User: What chemical problem does this site on an archaeal cupin domain-containing protein pose for a nanobody?

Target: MEDVVVVRKGESKKTINLGAGPIRLLAKSETLEGMTVEIEPGKGIPKVYSHEGEEIRIVLEGEIEVEVSGKKYLLKQGDVMWQKSKLLHKIRNPGKKKAVYFSVDIPPSLEW

Starting nanobody: EVQLVESGGGLVQAGGSLRLSCVASGIIVSNHVLAWYRQPPGNERDWVATIGLDSTFYADSVKGRFTVSRDNAKNTLYLQMNSLEPEDTATYYCWDYKFDIWGQGTLVTVSS

Predicted structure:
């Protein structure tokens, strides 16, 4: 079991896709889970099941619109958003270029 | 224990229709993000459709011809496939996002 893991840009431990672009699962421990999400222009990640915990995300490229509890937040490159994970959210790319964000869930939300 | 079981595949002539079923146990389909994938002979699995909590998404190649839906009473995900083409020939898989669990697949063969 490794104490240190390095994942290079563009690589992942596992890549999945919900139709909007690659979701790259980067790291997982008992306490946290990290991923990057790419969203093609005009596409989005559907509302996912709410869960206990917290999550934080930062926009690496482009822009995303995050809807949480009926409110819409536009995040541009470098913007950071924290939320309680029990609040349902959905995310879309309202722009004309690829969007990329990095997200950490505490505790992990996926079983991989 | 989470299980997904596909059925409804078979041989159909081009222009025909089929409805695939994915019966789930160990999860409640209305609370999960689920997807259909297909694997054409000799090729990798391709994304077909995703159903989230309040929205659906389709690959461009099937948009307008395929419809994903749920029957909560039967805990079942459906894929209604209309106007089938030989290019739709594949093994179709149901997939759960949270648990990364696949069904065994159901074969669809579309003849000209």
């Amino acid at each position: 079991m490794e104490d240190v893991v390095v994942v290079r840009k563009g690589e992942s431990k596992k890549t999945i896709n919900l139709g909007a672009g690659p979701i790259r699962l980067l790291a997982k421990s008992e306490t946290l889970e990290g991923m990057t999400v790419e969203i093609e222009p005009g596409k989005g990640i559907p509302k996912v099941y709410s869960h206990e915990g917290e999550e934080i995300r930062i926009v690496l490229e482009g822009e995303i619109e995050v809807e949480v509890s009926g409110k819409k937040y536009l995040l541009k490159q470098g913007d950071v958003m924290w939320q309680k994970s029990k609040l349902l959210h959905k995310i879309r790319n309202p722009g004309k270029k690829k969007a990329v964000y990095f997200s950490v869930d505490i505790p992990p939300s996926l079983e991989w | 224990e989470v299980q997904l079981v596909e059925s409804g595949g078979g041989l159909v002539q081009a222009g025909g229709s089929l409805r695939l079923s994915c019966v789930a146990s160990g999860i409640i389909v209305s609370n999960h993000v689920l997807a259909w994938y297909r694997q054409p002979p000799g090729n990798e699995r391709d994304w077909v459709a995703t159903i989230g909590l309040d929205s659906t998404f389709y690959a461009d190649s099937v948009k307008g011809r395929f419809t994903v839906s749920r029957d909560n009473a039967k805990n079942t995900l459906y894929l209604q496939m209309n106007s089938l083409e030989p290019e739709d020939t594949a093994t179709y898989y149901c997939w759960d996002y949270k648990f990364d669990i696949w069904g065994q697949g159901t074969l669809v063969t579309v003849s000209s």

Advisor: Its strands and loops mix hydrophobic side chains with lysines and exposed backbone, so a binder must cover greasy surface while satisfying the polar groups beside it. Every structure and binding effect here is a model's prediction, presumably a reasonable guess, and none is measured. Numbering is sequential along each chain, not by an antibody scheme.

User: The starting design is the current lead. What does Leu53Ser + Phe57Gln do in its CDR2?

Advisor: Leu53 lies against target Lys47, Val48 and Tyr49, with a backbone hydrogen bond to Lys47, and Phe57 covers target Pro46. The result is a large predicted loss, with no reliable placement of the binder. Two polar replacements probably give up too much hydrophobic contact.

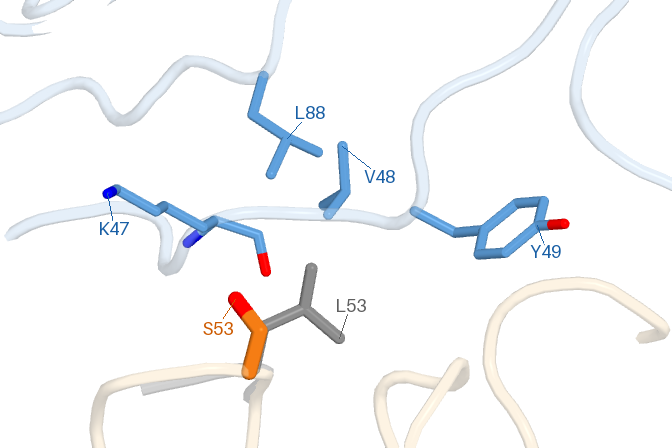
Leu53Ser is overlaid on the earlier pose, with the old side chain gray, the new one orange, and target residues including Lys47, Val48 and Tyr49 blue. Here and below, any dashes link polar atoms that lie close in one sampled model; the text follows the consensus of the predictions, so the two can differ.

User: And Asn31Phe + Asp54Glu?

Advisor: Asn31 in CDR1 touches target Tyr49, while Asp54 in CDR2 forms a salt bridge with target Lys47. Computed binding goes down sharply, and the pose becomes uncertain. Glutamate keeps the charge, so its extra length or the phenylalanine's bulk may be responsible.

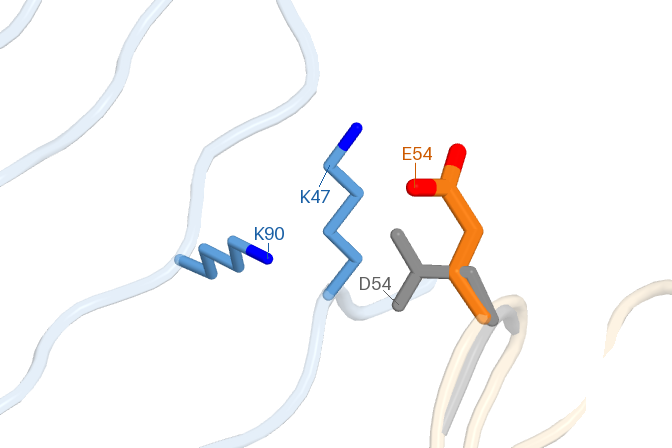
Asp54Glu is overlaid on the earlier pose near target Lys47 and Lys90.

User: What about Asn31Leu + Tyr97Arg?

Advisor: Asn31 meets target Tyr49, and Tyr97 in CDR3 rests on target Ile16, Leu18 and Leu110. This design is expected to be a much weaker binder, and it finds no dependable pose. A charge among those aliphatic side chains is a plausible cause.

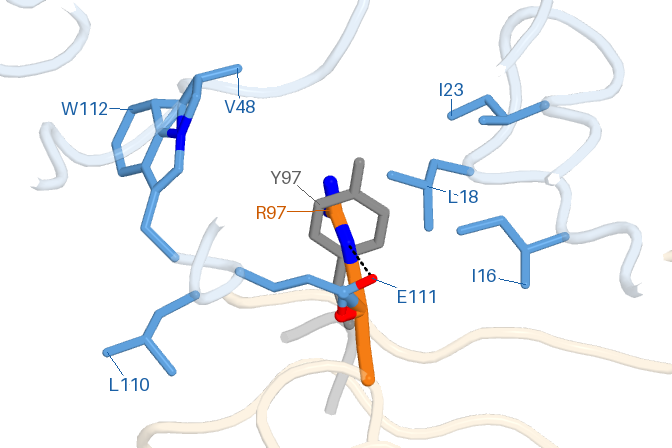
Tyr97Arg is shown near target Ile16, Leu18 and Leu110.

User: How does Thr50Leu + Gly52Ser fare in CDR2?

Advisor: Thr50 contacts target Leu18 and hydrogen-bonds to its backbone, while Gly52 grazes target Pro46 and Lys47. Predicted affinity decreases greatly, leaving no trustworthy complex. Leucine has no hydroxyl for that bond, and serine may crowd the glycine's space.

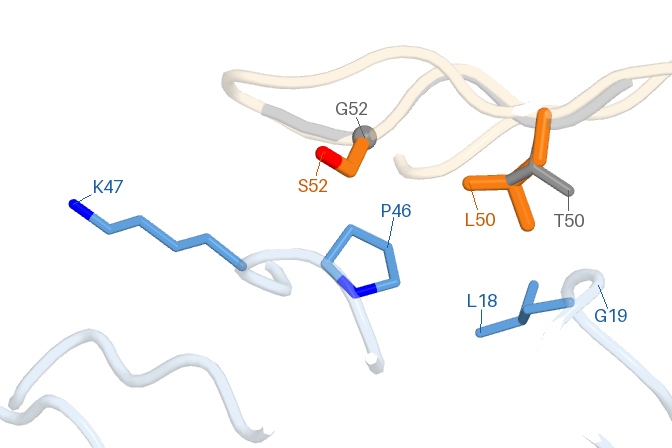
Thr50Leu + Gly52Ser is overlaid on the earlier pose near target Leu18, Pro46 and Lys47.

User: And Thr50Trp + Gly52Ile at the same positions?

Advisor: These replace the same neighbors of target Leu18 and Pro46. The pair is predicted to be strongly deleterious, with the binding mode unresolved. Both side chains are much larger, and there may be no room.

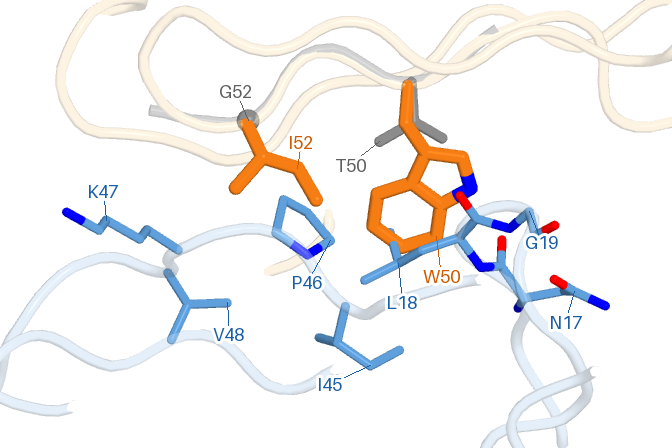
Thr50Trp + Gly52Ile is overlaid on the earlier pose near target Leu18, Gly19 and Pro46.

User: What happens with Thr50Met + Ser55Leu?

Advisor: Thr50 bonds to target Leu18, and Ser55, also in CDR2, only brushes target Pro46. Computed binding falls steeply, and the model cannot settle on a pose. Gly52 is intact here, which strengthens the suspicion that Thr50 matters.

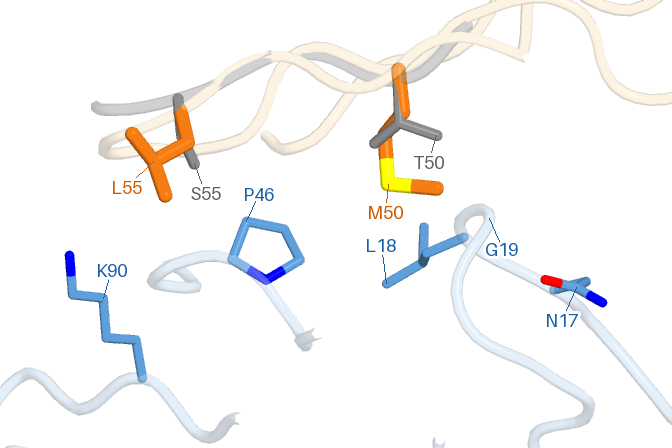
Thr50Met + Ser55Leu is overlaid on the earlier pose near target Leu18 and Pro46.

User: What of Val33Ile + Asp54Tyr?

Advisor: Val33 in CDR1 sits against target Leu18 and Val48, and Asp54 pairs with target Lys47. A large predicted loss follows, without a credible pose. Tyrosine cannot form the salt bridge, which seems a greater disruption than isoleucine's extra carbon.

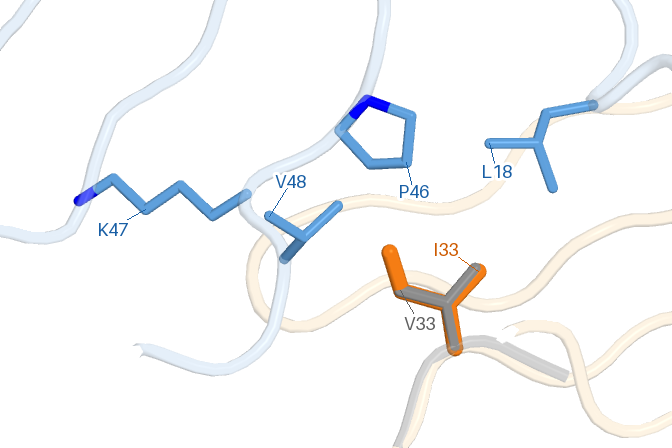
Val33Ile is overlaid on the earlier pose near target Leu18, Pro46 and Val48.

User: And Thr50Ile + Leu53Arg?

Advisor: Thr50 engages target Leu18, and Leu53 lies along target Lys47 to Tyr49. Predicted affinity decreases markedly, and placement is again uncertain. Isoleucine keeps threonine's branching but lacks its hydroxyl, while arginine may be repelled by Lys47.

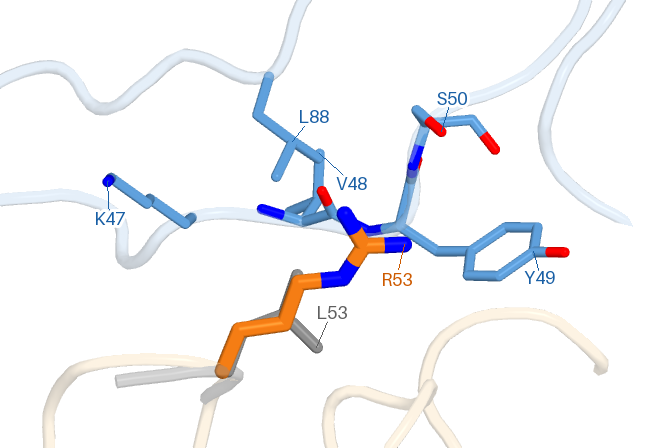
Leu53Arg is overlaid on the earlier pose near target Lys47, Val48 and Tyr49.

User: What does Val33Ile + Asp100Gly do?

Advisor: Val33 touches target Leu18 and Val48, and Asp100 in CDR3 forms a salt bridge with target Lys14. Computed binding goes up, so this becomes the current lead. Ile33 reaches target Pro46, Gly100 skims target Trp112, and the binder's framework Tyr37 gains contact with target Ile16.

Besides the Lys14 bridge, the binder loses Asn31's packing against Tyr49, Leu53's backbone bond to Lys47 and Tyr97's contact with Ile16. A better hydrophobic fit or a freer CDR3 may compensate, but the replacements cannot be credited separately. Isoleucine is evidently tolerated, which points to Asp54Tyr in the earlier pairing.

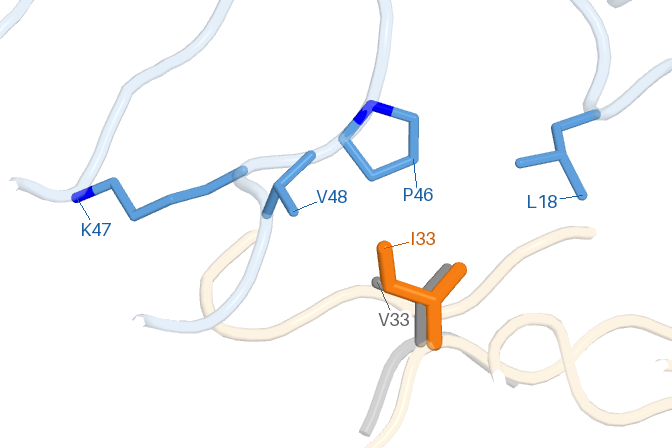
Val33Ile is shown near target Leu18, Pro46 and Val48.

User: From that lead, what about Tyr97Leu + Phe99Tyr in CDR3?

Advisor: Tyr97 now contacts target Leu18, Leu110 and Trp112, with a backbone hydrogen bond to Trp112, and Phe99 leans on target Glu111. The design is expected to be a far weaker binder. Tyr99 still meets Glu111, and Leu97 keeps all but the Leu110 contact, while the binder's Lys98 leaves target Tyr49. Leucine may underfill the ring's space, though such modest changes hardly explain so large a drop.

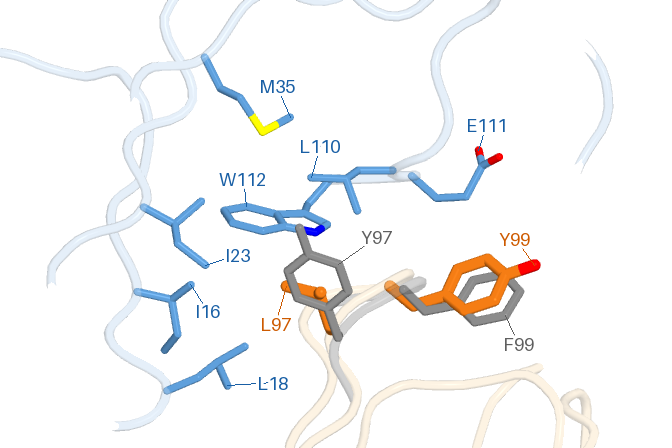
Tyr97Leu + Phe99Tyr is shown near target Leu18, Leu110, Glu111 and Trp112.

User: How about Gly52Ser + Asp54Gln?

Advisor: Gly52 lightly meets target Pro46, and Asp54 now bridges target Lys47 and Lys90. These replacements are predicted to be highly deleterious. The binder shifts, neither new residue holds a stable contact, and its Lys98 loses target Tyr49. Removing the charge probably releases CDR2, though serine may contribute.

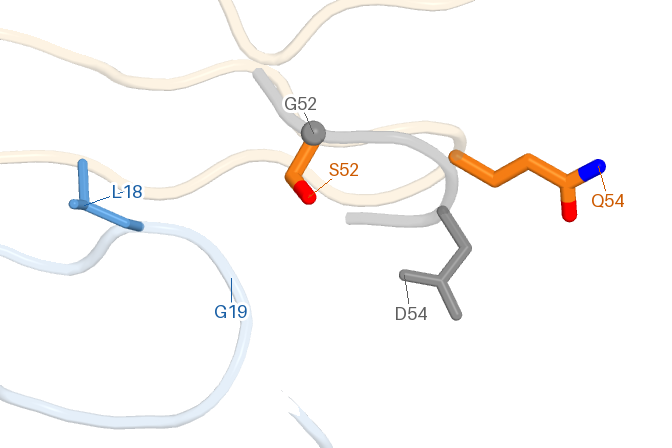
Asp54Gln + Gly52Ser is shown near target Leu18 and Gly19, with the old binder overlaid on the new pose.

User: And Phe57Met + Phe99Val?

Advisor: Phe57 covers target Pro46, and Phe99 lies against target Glu111. This gives a predicted gain and becomes the current lead. Met57 keeps the Pro46 contact, while Val99 only grazes Glu111 and Trp112. Flexible methionine may suit the proline, but the contacts do not clearly explain the gain or assign it to either replacement.

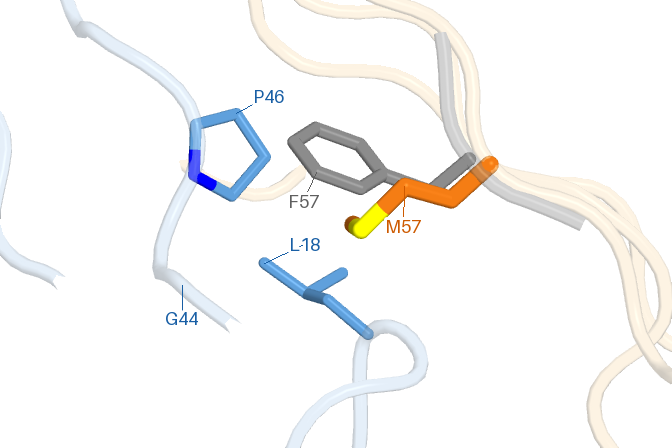
Phe57Met is shown near target Leu18, Gly44 and Pro46.

User: What does Leu53Ile + Trp95Phe do to that lead?

Advisor: Leu53 rests on target Tyr49, and Trp95 in CDR3 spans target Ile16, Leu18 and Trp112. Predicted affinity decreases steeply, and no convincing pose emerges. Both replacements stay hydrophobic, so size and shape likely matter: phenylalanine covers less, and isoleucine branches nearer the backbone.

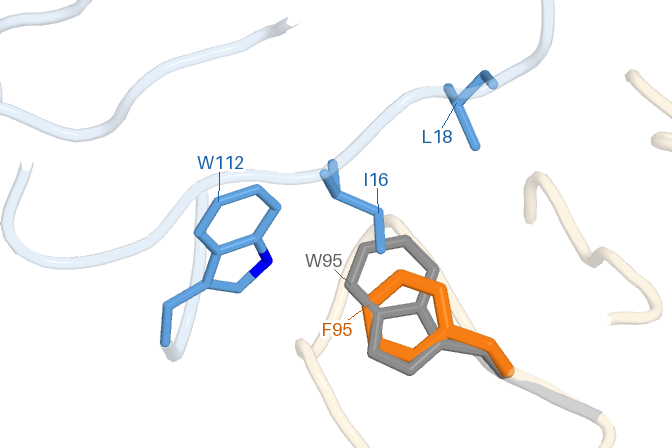
Trp95Phe is overlaid on the earlier pose near target Ile16, Leu18 and Trp112.

User: What about Leu53Phe + Tyr97Asn?

Advisor: Leu53 meets target Tyr49, and Tyr97 contacts target Leu18, Leu110 and Trp112. The predicted loss is large, with the complex poorly defined. Small, polar asparagine probably leaves that hydrophobic patch uncovered, and phenylalanine may also fit badly.

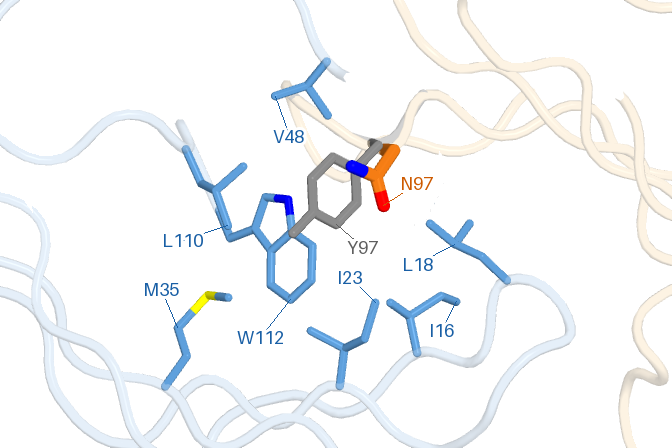
Tyr97Asn is overlaid on the earlier pose near target Leu18, Leu110 and Trp112.

User: And Asn31Leu + Lys98Pro?

Advisor: Asn31 now hardly reaches target Tyr49, and Lys98 in CDR3 makes a backbone-to-backbone hydrogen bond with target Glu111. Computed binding goes down substantially. Leu31 gains contact with Tyr49 and the binder's Tyr97 with Val48, but Pro98 only skims the target, and Val99 takes over the Glu111 bond.

The binder also loses Ile33's contact and Trp47's hydrogen bond with target Leu18, and Asp54's bridge to target Lys90. Proline is rigid and lacks a backbone NH, so it may reposition CDR3 and disturb the wider interface, although Leu31 could share the blame.

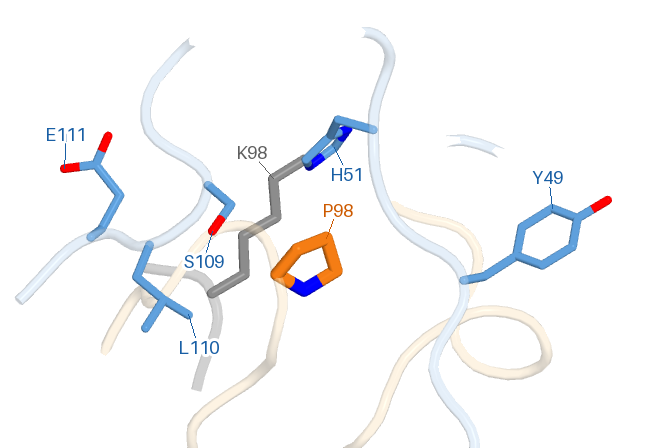
Lys98Pro is shown near target Tyr49, Leu110 and Glu111.

User: What happens with Ile33Val + Leu53Gly?

Advisor: Ile33 touches target Leu18 and Pro46, and Leu53 touches target Tyr49. A much weaker binder is expected, with no reliable pose. Both replacements remove hydrophobic surface. Valine supported a pose in the starting design, so glycine is the likelier cause.

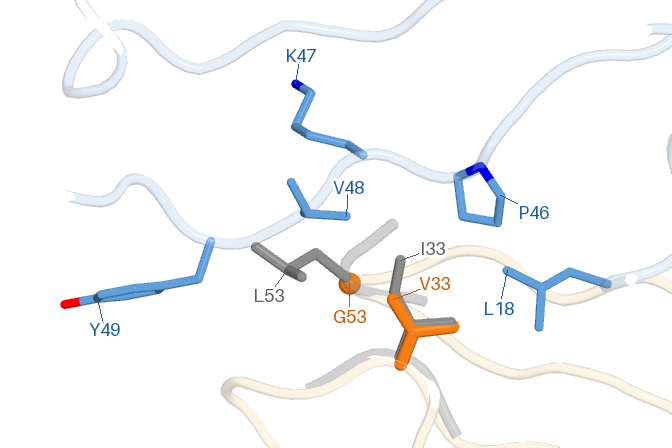
Ile33Val + Leu53Gly is overlaid on the earlier pose near target Leu18, Pro46 and Tyr49.

User: Which design comes out best overall?

Advisor: The one carrying Val33Ile + Phe57Met + Phe99Val + Asp100Gly. Its predicted affinity is far above the start's, and its interface is modelled with confidence.

Final nanobody: EVQLVESGGGLVQAGGSLRLSCVASGIIVSNHILAWYRQPPGNERDWVATIGLDSTMYADSVKGRFTVSRDNAKNTLYLQMNSLEPEDTATYYCWDYKVGIWGQGTLVTVSS

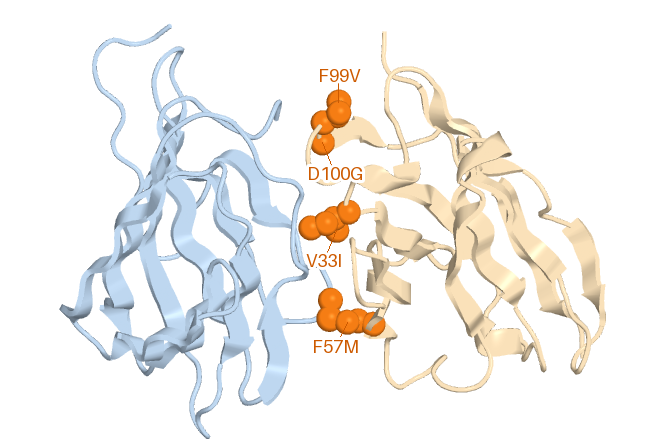
The whole final complex shows the target in pale blue, the binder in pale orange, and side chains that differ from the start as orange spheres.

User: What does this target want from a binder?

Advisor: The predictions favor large aromatics, Trp95 and Tyr97, over the patch formed by target Ile16, Leu18, Leu110 and Trp112. Framework Tyr37, Trp47 and Trp102 add coverage around Ile16 and Leu18. Medium hydrophobic side chains suit the neighboring surface: Ile33 and Met57 at target Pro46, and Leu53 at target Tyr49.

They also favor hydrogen bonds to the target's backbone, from Tyr37 to Asn17, Trp47 and Thr50 to Leu18, and Lys98 to Glu111, plus a short acid, Asp54, between target Lys47 and Lys90. Binder positions 99 and 100 can be small.

They disfavor bulk at binder positions 31, 50 and 52, proline at 98, and replacing Leu53, Asp54, Trp95 or Tyr97. Because every replacement comes paired with another, these single-position preferences remain inferences.